A nanobody against a cyanobacterial DDE transposase family protein

How does one small binder cover a surface where greasy side chains sit among charged and polar ones? Burying a hydrophobic group is usually favorable, while taking water away from a polar group has a price unless a new partner replaces it. That is the problem posed by our target, a DDE transposase family protein from Cyanobacteriota. Every structure and every change in binding here is a prediction, not a measurement.

Here is the target: MSRVSINRGWWAIMSGSERWYVVKRPNAQCQILTEDELEKIQTTSPSETVEHWGPFTSEGEAIARRVGLIRSGKCQPS

And here is the starting nanobody: QVQLQESGGGLVQPGGSLRLSCAASGFKILYFVMSWVRQAPGEGREWVSSIQALTDDTYYADSVKGRFTIARDNVKNTLYLLMDSLKSDDTAVYYCARYLKRSGEFDSWGQGTQVTVSS

Co-folded model of the target and the binder:
């Protein structure tokens, strides 16, 4: 059941921009991850909710947000 | 133990409406591209609709655009397909499926729910 007929609508899913997140890890430090890396975490460790901020369209935007989260005390500095 | 369980199918007249549900367990649907795929008698499987991981972005096959709506309830961990203006061509078994963008494949499927649109 893995083969599926694909049409034009499917292209939007496959060709979307790479998305970035700031993810709070169990030690309260925040890590910058792509959507694919977050998907991997959720497939390998499907337990508990991962606190996150995003999506961001660039790594730079995620970096800037992480700085603000550290300043506000929501993330611990590394 | 990823599991997907569809429900809500049935017999309906043309122009009618149905809401399909897909209860998920063993993972949180928020983090994955979740999809509806259908298979009509004697046909291959046809993608119908998807909702993007972590966002509310939704996507539809041209054949259903404007008539069907995909929705996600993260609290109930349940995917929905709201079908309006049903036509005989919509008759099919409807499957809920999880798509892994990293590997480019559907890795988990439900058992399917039958939708029959007949006059």
């Amino acid at each position: 059941m893995s083969r599926v007929s694909i049409n034009r609508g499917w292209w939007a899913i496959m060709s979307g921009s790479e998305r970035w997140y700031v993810v709070k890890r169990p030690n309260a430090q925040c890590q910058i991850l792509t959507e694919d890396e977050l998907e991997k975490i959720q497939t390998t460790s499907p337990s508990e909710t991962v606190e996150h901020w995003g999506p961001f369209t660039s790594e730079g935007e995620a970096i800037a947000r992480r700085v603000g989260l550290i300043r506000s005390g929501k993330c611990q500095p590394s | 133990q990823v599991q997907l369980q569809e429900s809500g199918g049935g017999l309906v007249q043309p122009g009618g409406s149905l809401r399909l549900s897909c209860a998920a367990s063993g993972f949180k649907i928020l983090y994955f591209v979740m999809s509806w795929v259908r298979q009509a008698p004697g046909e291959g499987r046809e993608w119908v609709s998807s909702i993007q991981a972590l966002t509310d972005d939704t996507y539809y096959a041209d054949s259903v655009k404007g008539r069907f709506t995909i929705a996600r309830d993260n609290v109930k961990n349940t995917l929905y397909l709201l079908m309006d203006s049903l036509k005989s061509d919509d008759t099919a078994v409807y499957y809920c499926a999880r798509y892994l963008k990293r590997s480019g494949e559907f890795d988990s499927w439900g058992q399917g729910t039958q939708v029959t649109v007949s006059s």

Residues are numbered sequentially along each chain, without an antibody numbering scheme. The nanobody's framework lies against the target's N-terminal stretch, while its CDR loops meet the helix carrying W10, I13 and M14, the helix spanning E35 to T43, and their neighbors. Each round mutates the current lead, the best design so far, and is compared with it.

We begin with A53S in CDR2, and predicted binding is about the same. Alanine only grazes the target's Y21 and E35, and serine grazes Y21 alone. The added hydroxyl seems to find nothing useful to do, so we keep the starting design.

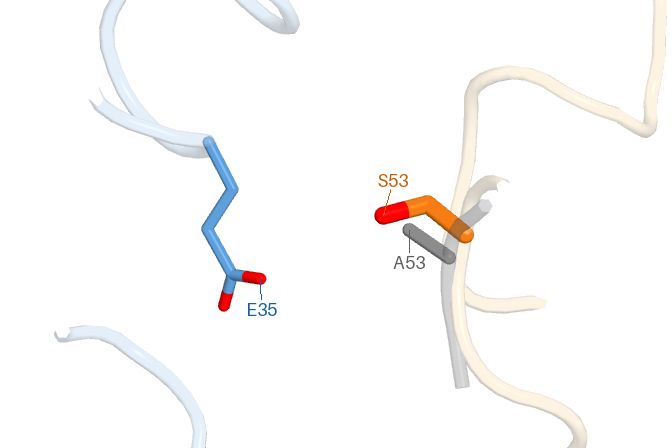
A53S is shown near the target's E35, with the old side chain gray, the new one orange and the target's residues blue. Throughout, dashed lines are the polar contacts of just the one model drawn; a bond that most other predictions lack is treated as absent in the text.

Round two pairs S35V/Y99L, and the predicted effect is neutral. In CDR1, position 35 gives up a faint contact with the target's W10. In CDR3, tyrosine 99 rests against the target's W10 and M14, whereas leucine reaches only W10. Holding that tryptophan may be enough here, but neither mutation is kept.

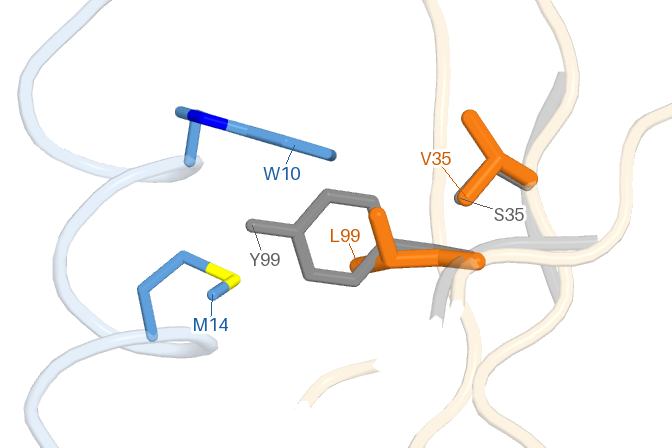
Y99L and S35V appear with the target's W10 and M14.

With K28R/L54F, predicted affinity is again essentially unchanged. Lysine 28 in CDR1 hydrogen-bonds to the target's T49, while arginine merely brushes P46. In CDR2, phenylalanine 54 meets the same target residues as leucine, Y21, L38 and H52, which suggests that this patch accepts either hydrophobic shape. The starting design stays.

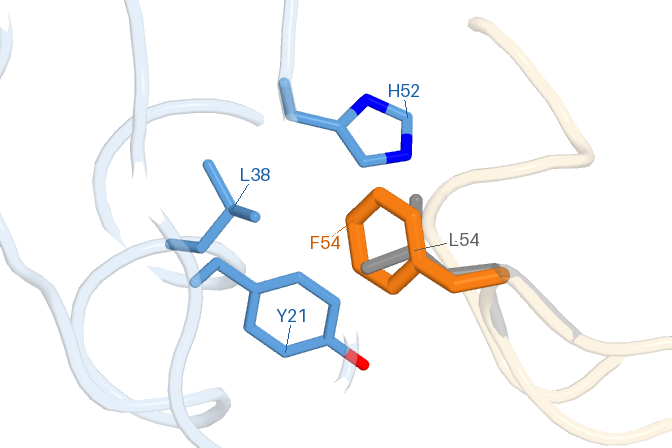
L54F is drawn with the target's Y21, L38 and H52.

Round four is Y31F/R102I, and predicted binding is stronger. Tyrosine 31 in CDR1 leans on the target's Q42 and hydrogen-bonds to the backbone of its V50. Without the hydroxyl, the ring settles among the target's L38, Q42, V50 and H52. In CDR3, isoleucine 102 gives up arginine's packing against the target's D36 and K40 but keeps the backbone hydrogen bond to E39, and the binder's K101 gains a salt bridge to D36. Better burial of the ring is a plausible cause, though we cannot separate the two mutations. Both go into the current lead.

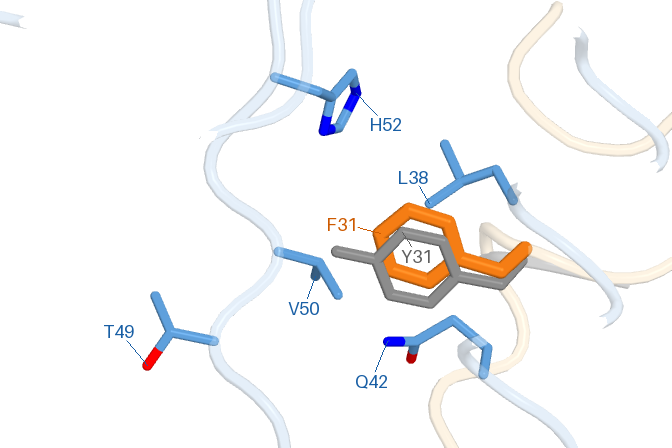
Y31F is shown among the target's L38, Q42, T49, V50 and H52.

Next comes L30T/K101Q, whose predicted effect is strongly negative. Lysine 101 in CDR3 forms salt bridges with the target's E35 and D36. Glutamine still hydrogen-bonds to E35, but has no charge to offer these acids, and escaping the like charge of the target's R19 apparently does not compensate. Position 30 also loses a light touch on the target's H52 and may share the blame. We keep neither.

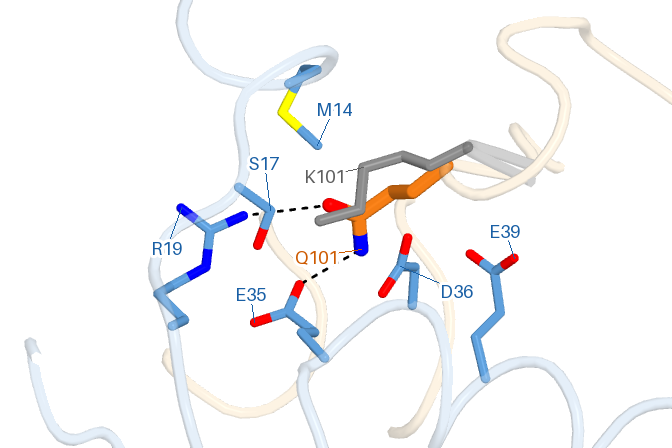
K101Q appears with target residues including R19, E35, D36 and E39.

G26N/K101N is less likely to bind, by the model, and is set aside. Position 26 in CDR1 skims the target's P46 either way. Asparagine 101 preserves the backbone hydrogen bond to the target's E39, but the salt bridges are gone. Together with the previous round, this suggests that the acidic helix favors a positive charge opposite it.

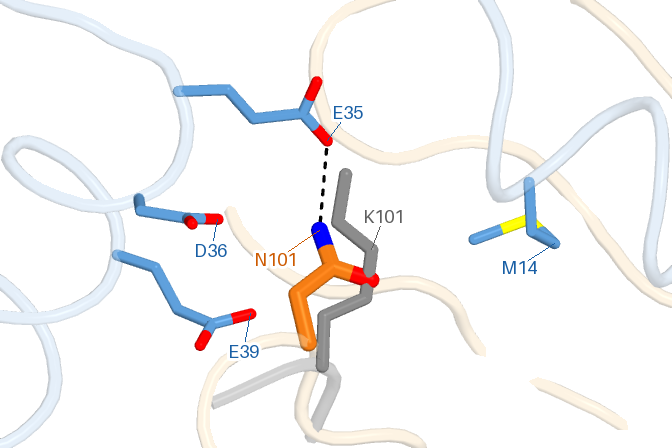
K101N is drawn beside the target's M14, E35, D36 and E39.

Round seven makes a single mutation, F31S, and predicted affinity is lower. Serine touches the target's Q42 and hydrogen-bonds to it, but cannot reach L38, V50 and H52 as the ring does. A new hydrogen bond seems a poor trade for that much packing, so phenylalanine stays.

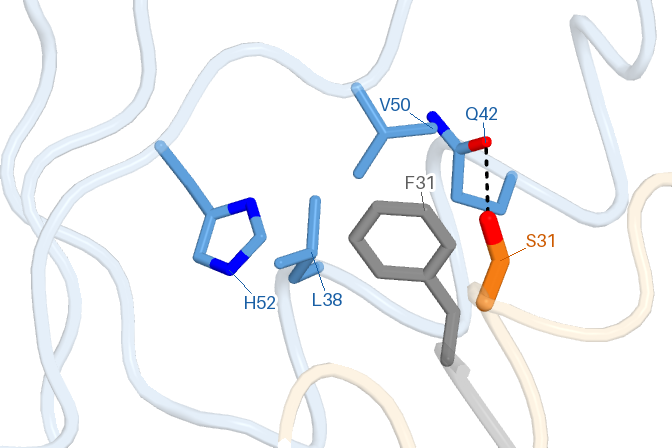
F31S is shown with the target's L38, Q42, V50 and H52.

For F31M/A53F, predicted binding is weaker. Methionine keeps most of the ring's partners but misses the target's H52. Phenylalanine 53 extends from the target's E35 onto Y21 and L38, while the binder's neighboring L54 loses E35 and L38. The new ring may simply be displacing its neighbor. The current lead is unchanged.

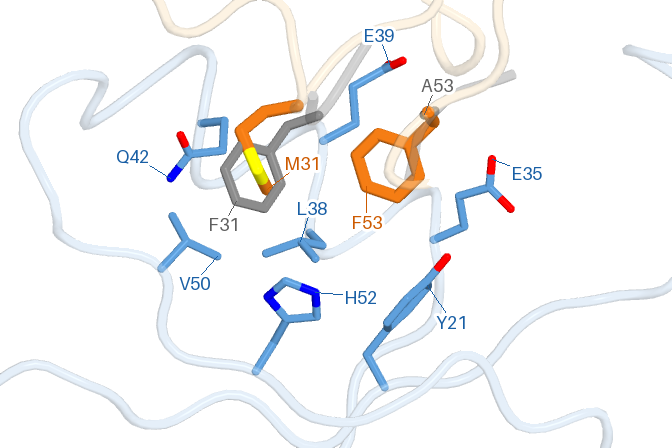
F31M and A53F appear with target residues including Y21, E35, L38, Q42 and H52.

Round nine, S35I/Y99D, is far less likely to bind, by the model, and is dropped. No reliable bound arrangement emerges, so we have no new contacts to read. We can only infer that a carboxylate is a poor substitute for tyrosine against the target's W10 and M14, and that isoleucine 35 might crowd the same area.

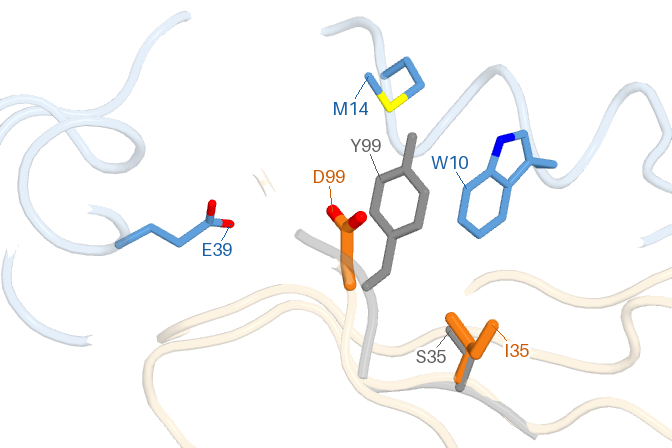
Y99D and S35I are laid onto the earlier design's pose, beside the target's W10, M14 and E39.

Now take S50V in CDR2, where the predicted effect is positive. The binder's serine 50 sits against the target's I13, while valine meets W10. Around it, the binder's W47 picks up the target's I13 as the binder's V33 lets it go. Since this mutation comes alone, it earns the credit, probably because a small nonpolar side chain suits this hydrophobic helix face better than a hydroxyl does. We carry it forward.

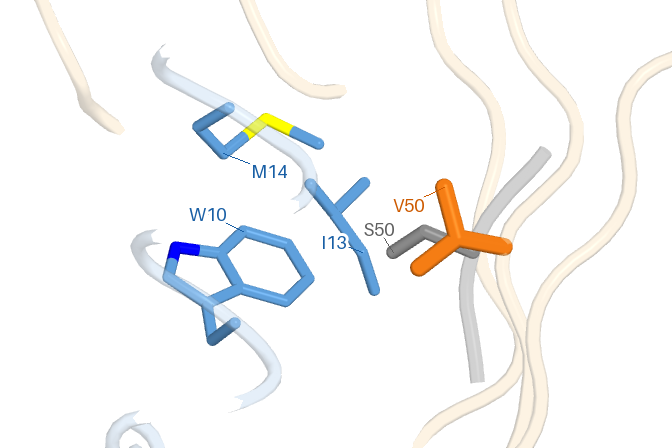
S50V is drawn with the target's W10, I13 and M14.

With F31M/F32S, predicted affinity is much lower, and we keep neither mutation. In the current lead, these adjacent CDR1 rings cover the target's L38, E39, Q42, V50 and H52. The variant cannot be placed with any confidence, so its contacts explain nothing, though removing both rings plausibly costs the loop its footing.

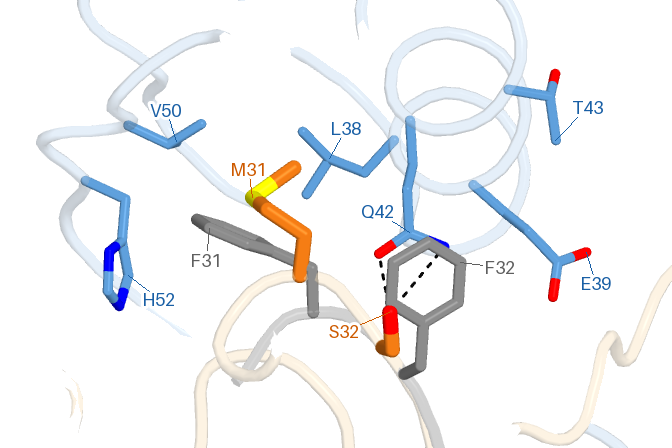
F31M and F32S are shown with the target's L38, E39, Q42, T43, V50 and H52.

Round twelve combines L54F/Y99F, and predicted binding is much weaker. Phenylalanine 54 retains leucine's partners and adds the target's E35. Phenylalanine 99, however, leaves the target's W10 and M14 and only grazes E39. Since L54F was tolerated in an earlier pairing, suspicion falls on position 99. Yet leucine was tolerated there too, so losing W10 is a likelier explanation than any strict need for the hydroxyl. Both mutations are dropped.

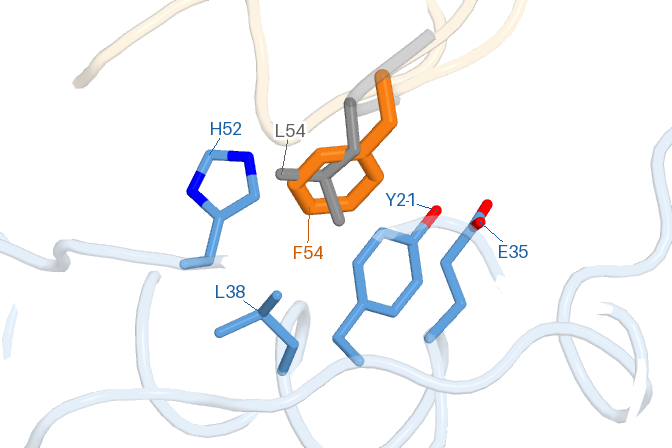
L54F appears with the target's Y21, E35, L38 and H52.

F32T/Y99W has a negative predicted effect. Tryptophan 99 holds the target's W10 and M14 and adds W11, but threonine 32 loses the ring's packing on the target's E39 and Q42. The binder's K101 also loses its salt bridge to the target's D36. The extra aromatic contact may not cover these losses, and the current lead stands.

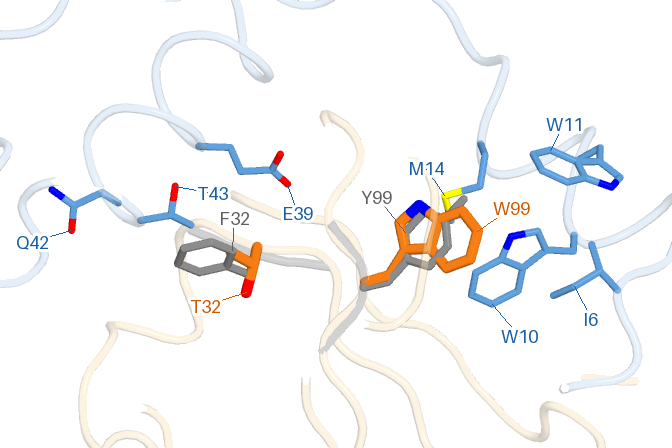
Y99W and F32T are drawn with target residues including W10, W11, M14, E39 and Q42.

Round fourteen brings T55V/I102T, and predicted affinity is higher. In CDR2, valine has nearly threonine's shape, with a methyl replacing the hydroxyl, and it keeps the target's R19 while adding P55. Isoleucine 102 by now lies against the target's D36 and K40. Threonine lies against D36 and E39 instead, and adds a side-chain hydrogen bond to E39 alongside the backbone one. Either change could be responsible, as each seems to match its surroundings better. Both join the current lead.

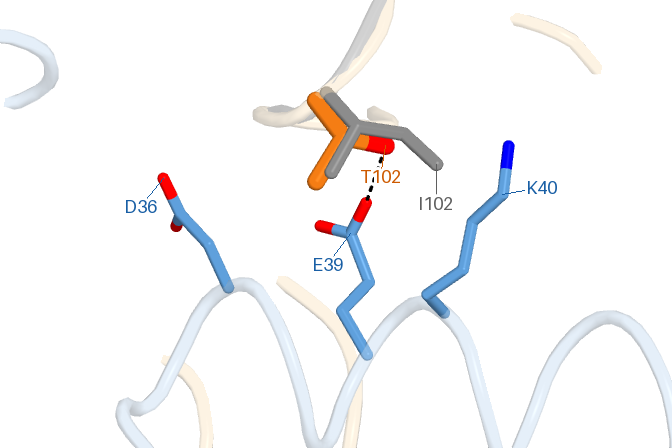
I102T is shown beside the target's D36, E39 and K40.

K28S leaves predicted binding about where it was. The lysine, now hydrogen-bonded to the backbone of the target's E48, gives way to a serine that scarcely reaches Q42. As the arginine variant also suggested, hydrogen bonds from this position seem to be worth little. Lysine stays.

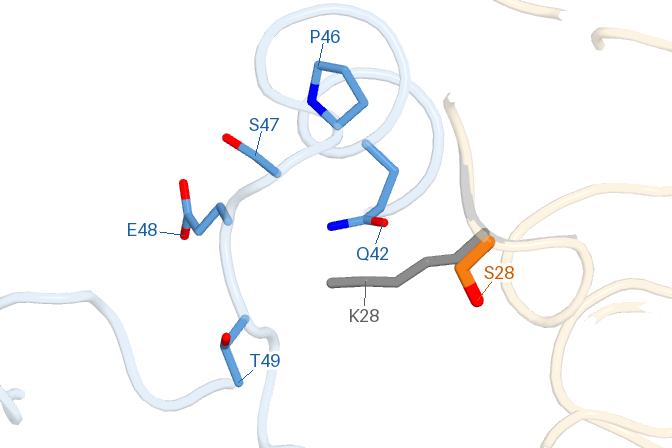
K28S appears with the target's Q42, P46, S47, E48 and T49.

F32T/Y59L is less likely to bind, by the model. In CDR2, tyrosine 59 contacts the target's I13, and leucine adds G9 and W10. Threonine 32, meanwhile, again loses the packing on the target's E39 and Q42. F32T is never tested alone, but its presence in two different setbacks suggests that the ring matters. Neither mutation is kept.

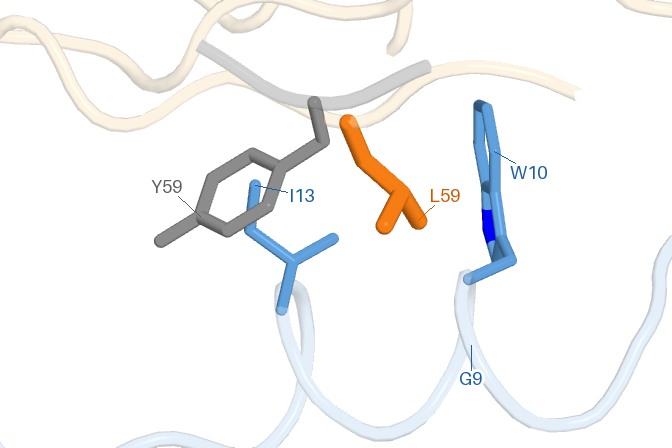
Y59L is drawn with the target's G9, W10 and I13.

For F31H/V50F, the predicted effect is sharply negative. Histidine 31, more polar than phenylalanine, keeps the target's L38, Q42 and V50 but loses H52. Phenylalanine at the binder's position 50 touches the target's I13 as well as W10, while the framework's W47 loses its hold on the target's N7. Crowding is possible, but these modest shifts do not fully explain so large a drop. The current lead remains.

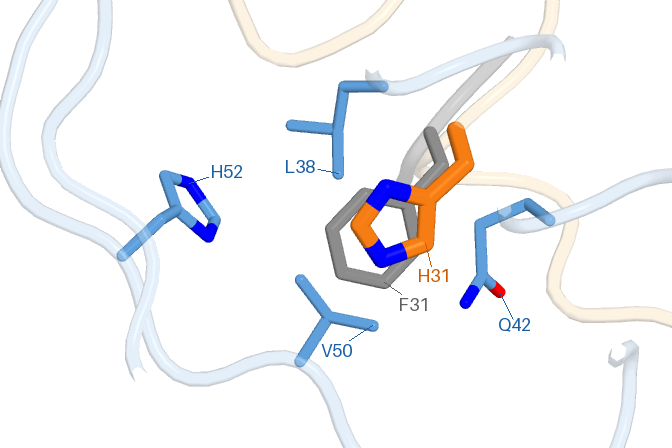
F31H is shown among the target's L38, Q42, V50 and H52.

Round eighteen is G26S/L54D, and predicted binding is weaker. Position 26 stays at the fringe, near the target's P46. Aspartate 54 hydrogen-bonds to the target's Y21 and H52 but gives up leucine's packing on L38 and H52, and the binder's F31 slips off the target's L38 and Q42. The new bonds probably cannot repay the cost of putting a charge in this patch, and we keep neither mutation.

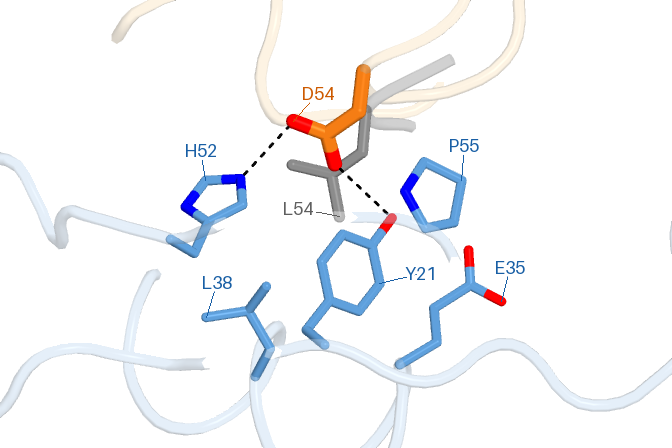
L54D appears with the target's Y21, E35, L38, H52 and P55.

The best design of the series is therefore the one from round fourteen. It differs from the start by Y31F/S50V/T55V/R102T, and its predicted binding is far stronger.

Here is its sequence: QVQLQESGGGLVQPGGSLRLSCAASGFKILFFVMSWVRQAPGEGREWVSVIQALVDDTYYADSVKGRFTIARDNVKNTLYLLMDSLKSDDTAVYYCARYLKTSGEFDSWGQGTQVTVSS

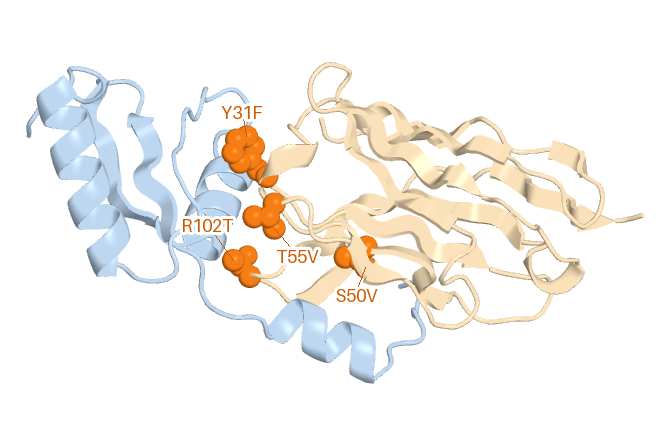
The whole final complex is shown with the target pale blue, the binder pale orange and the side chains that differ from the start as orange spheres.

So what does this target want from a binder? The predictions favor phenylalanines at binder positions 31 and 32 and a hydrophobic residue such as leucine at 54, together covering the target's surface around Y21, L38, Q42 and H52. Against the target's W10, they favor a compact valine at 50 and a side chain at 99, such as tyrosine, that stays on that tryptophan. Facing the acidic helix, they favor lysine at 101 and threonine at 102, the latter tested only together with valine at 55. The binder's V37, R45, W47, F106 and W109 hold the target's N-terminal stretch in the model, though no round varies them, while position 28 appears forgiving.

The predictions argue against neutralizing position 101, shrinking the CDR1 rings, or placing aspartate on the hydrophobic patches, and bulky rings at 50 and 53 appear only in pairs that fared worse. An added contact or hydrogen bond seems to help only when the packing and charge pairing that carry the interface survive it.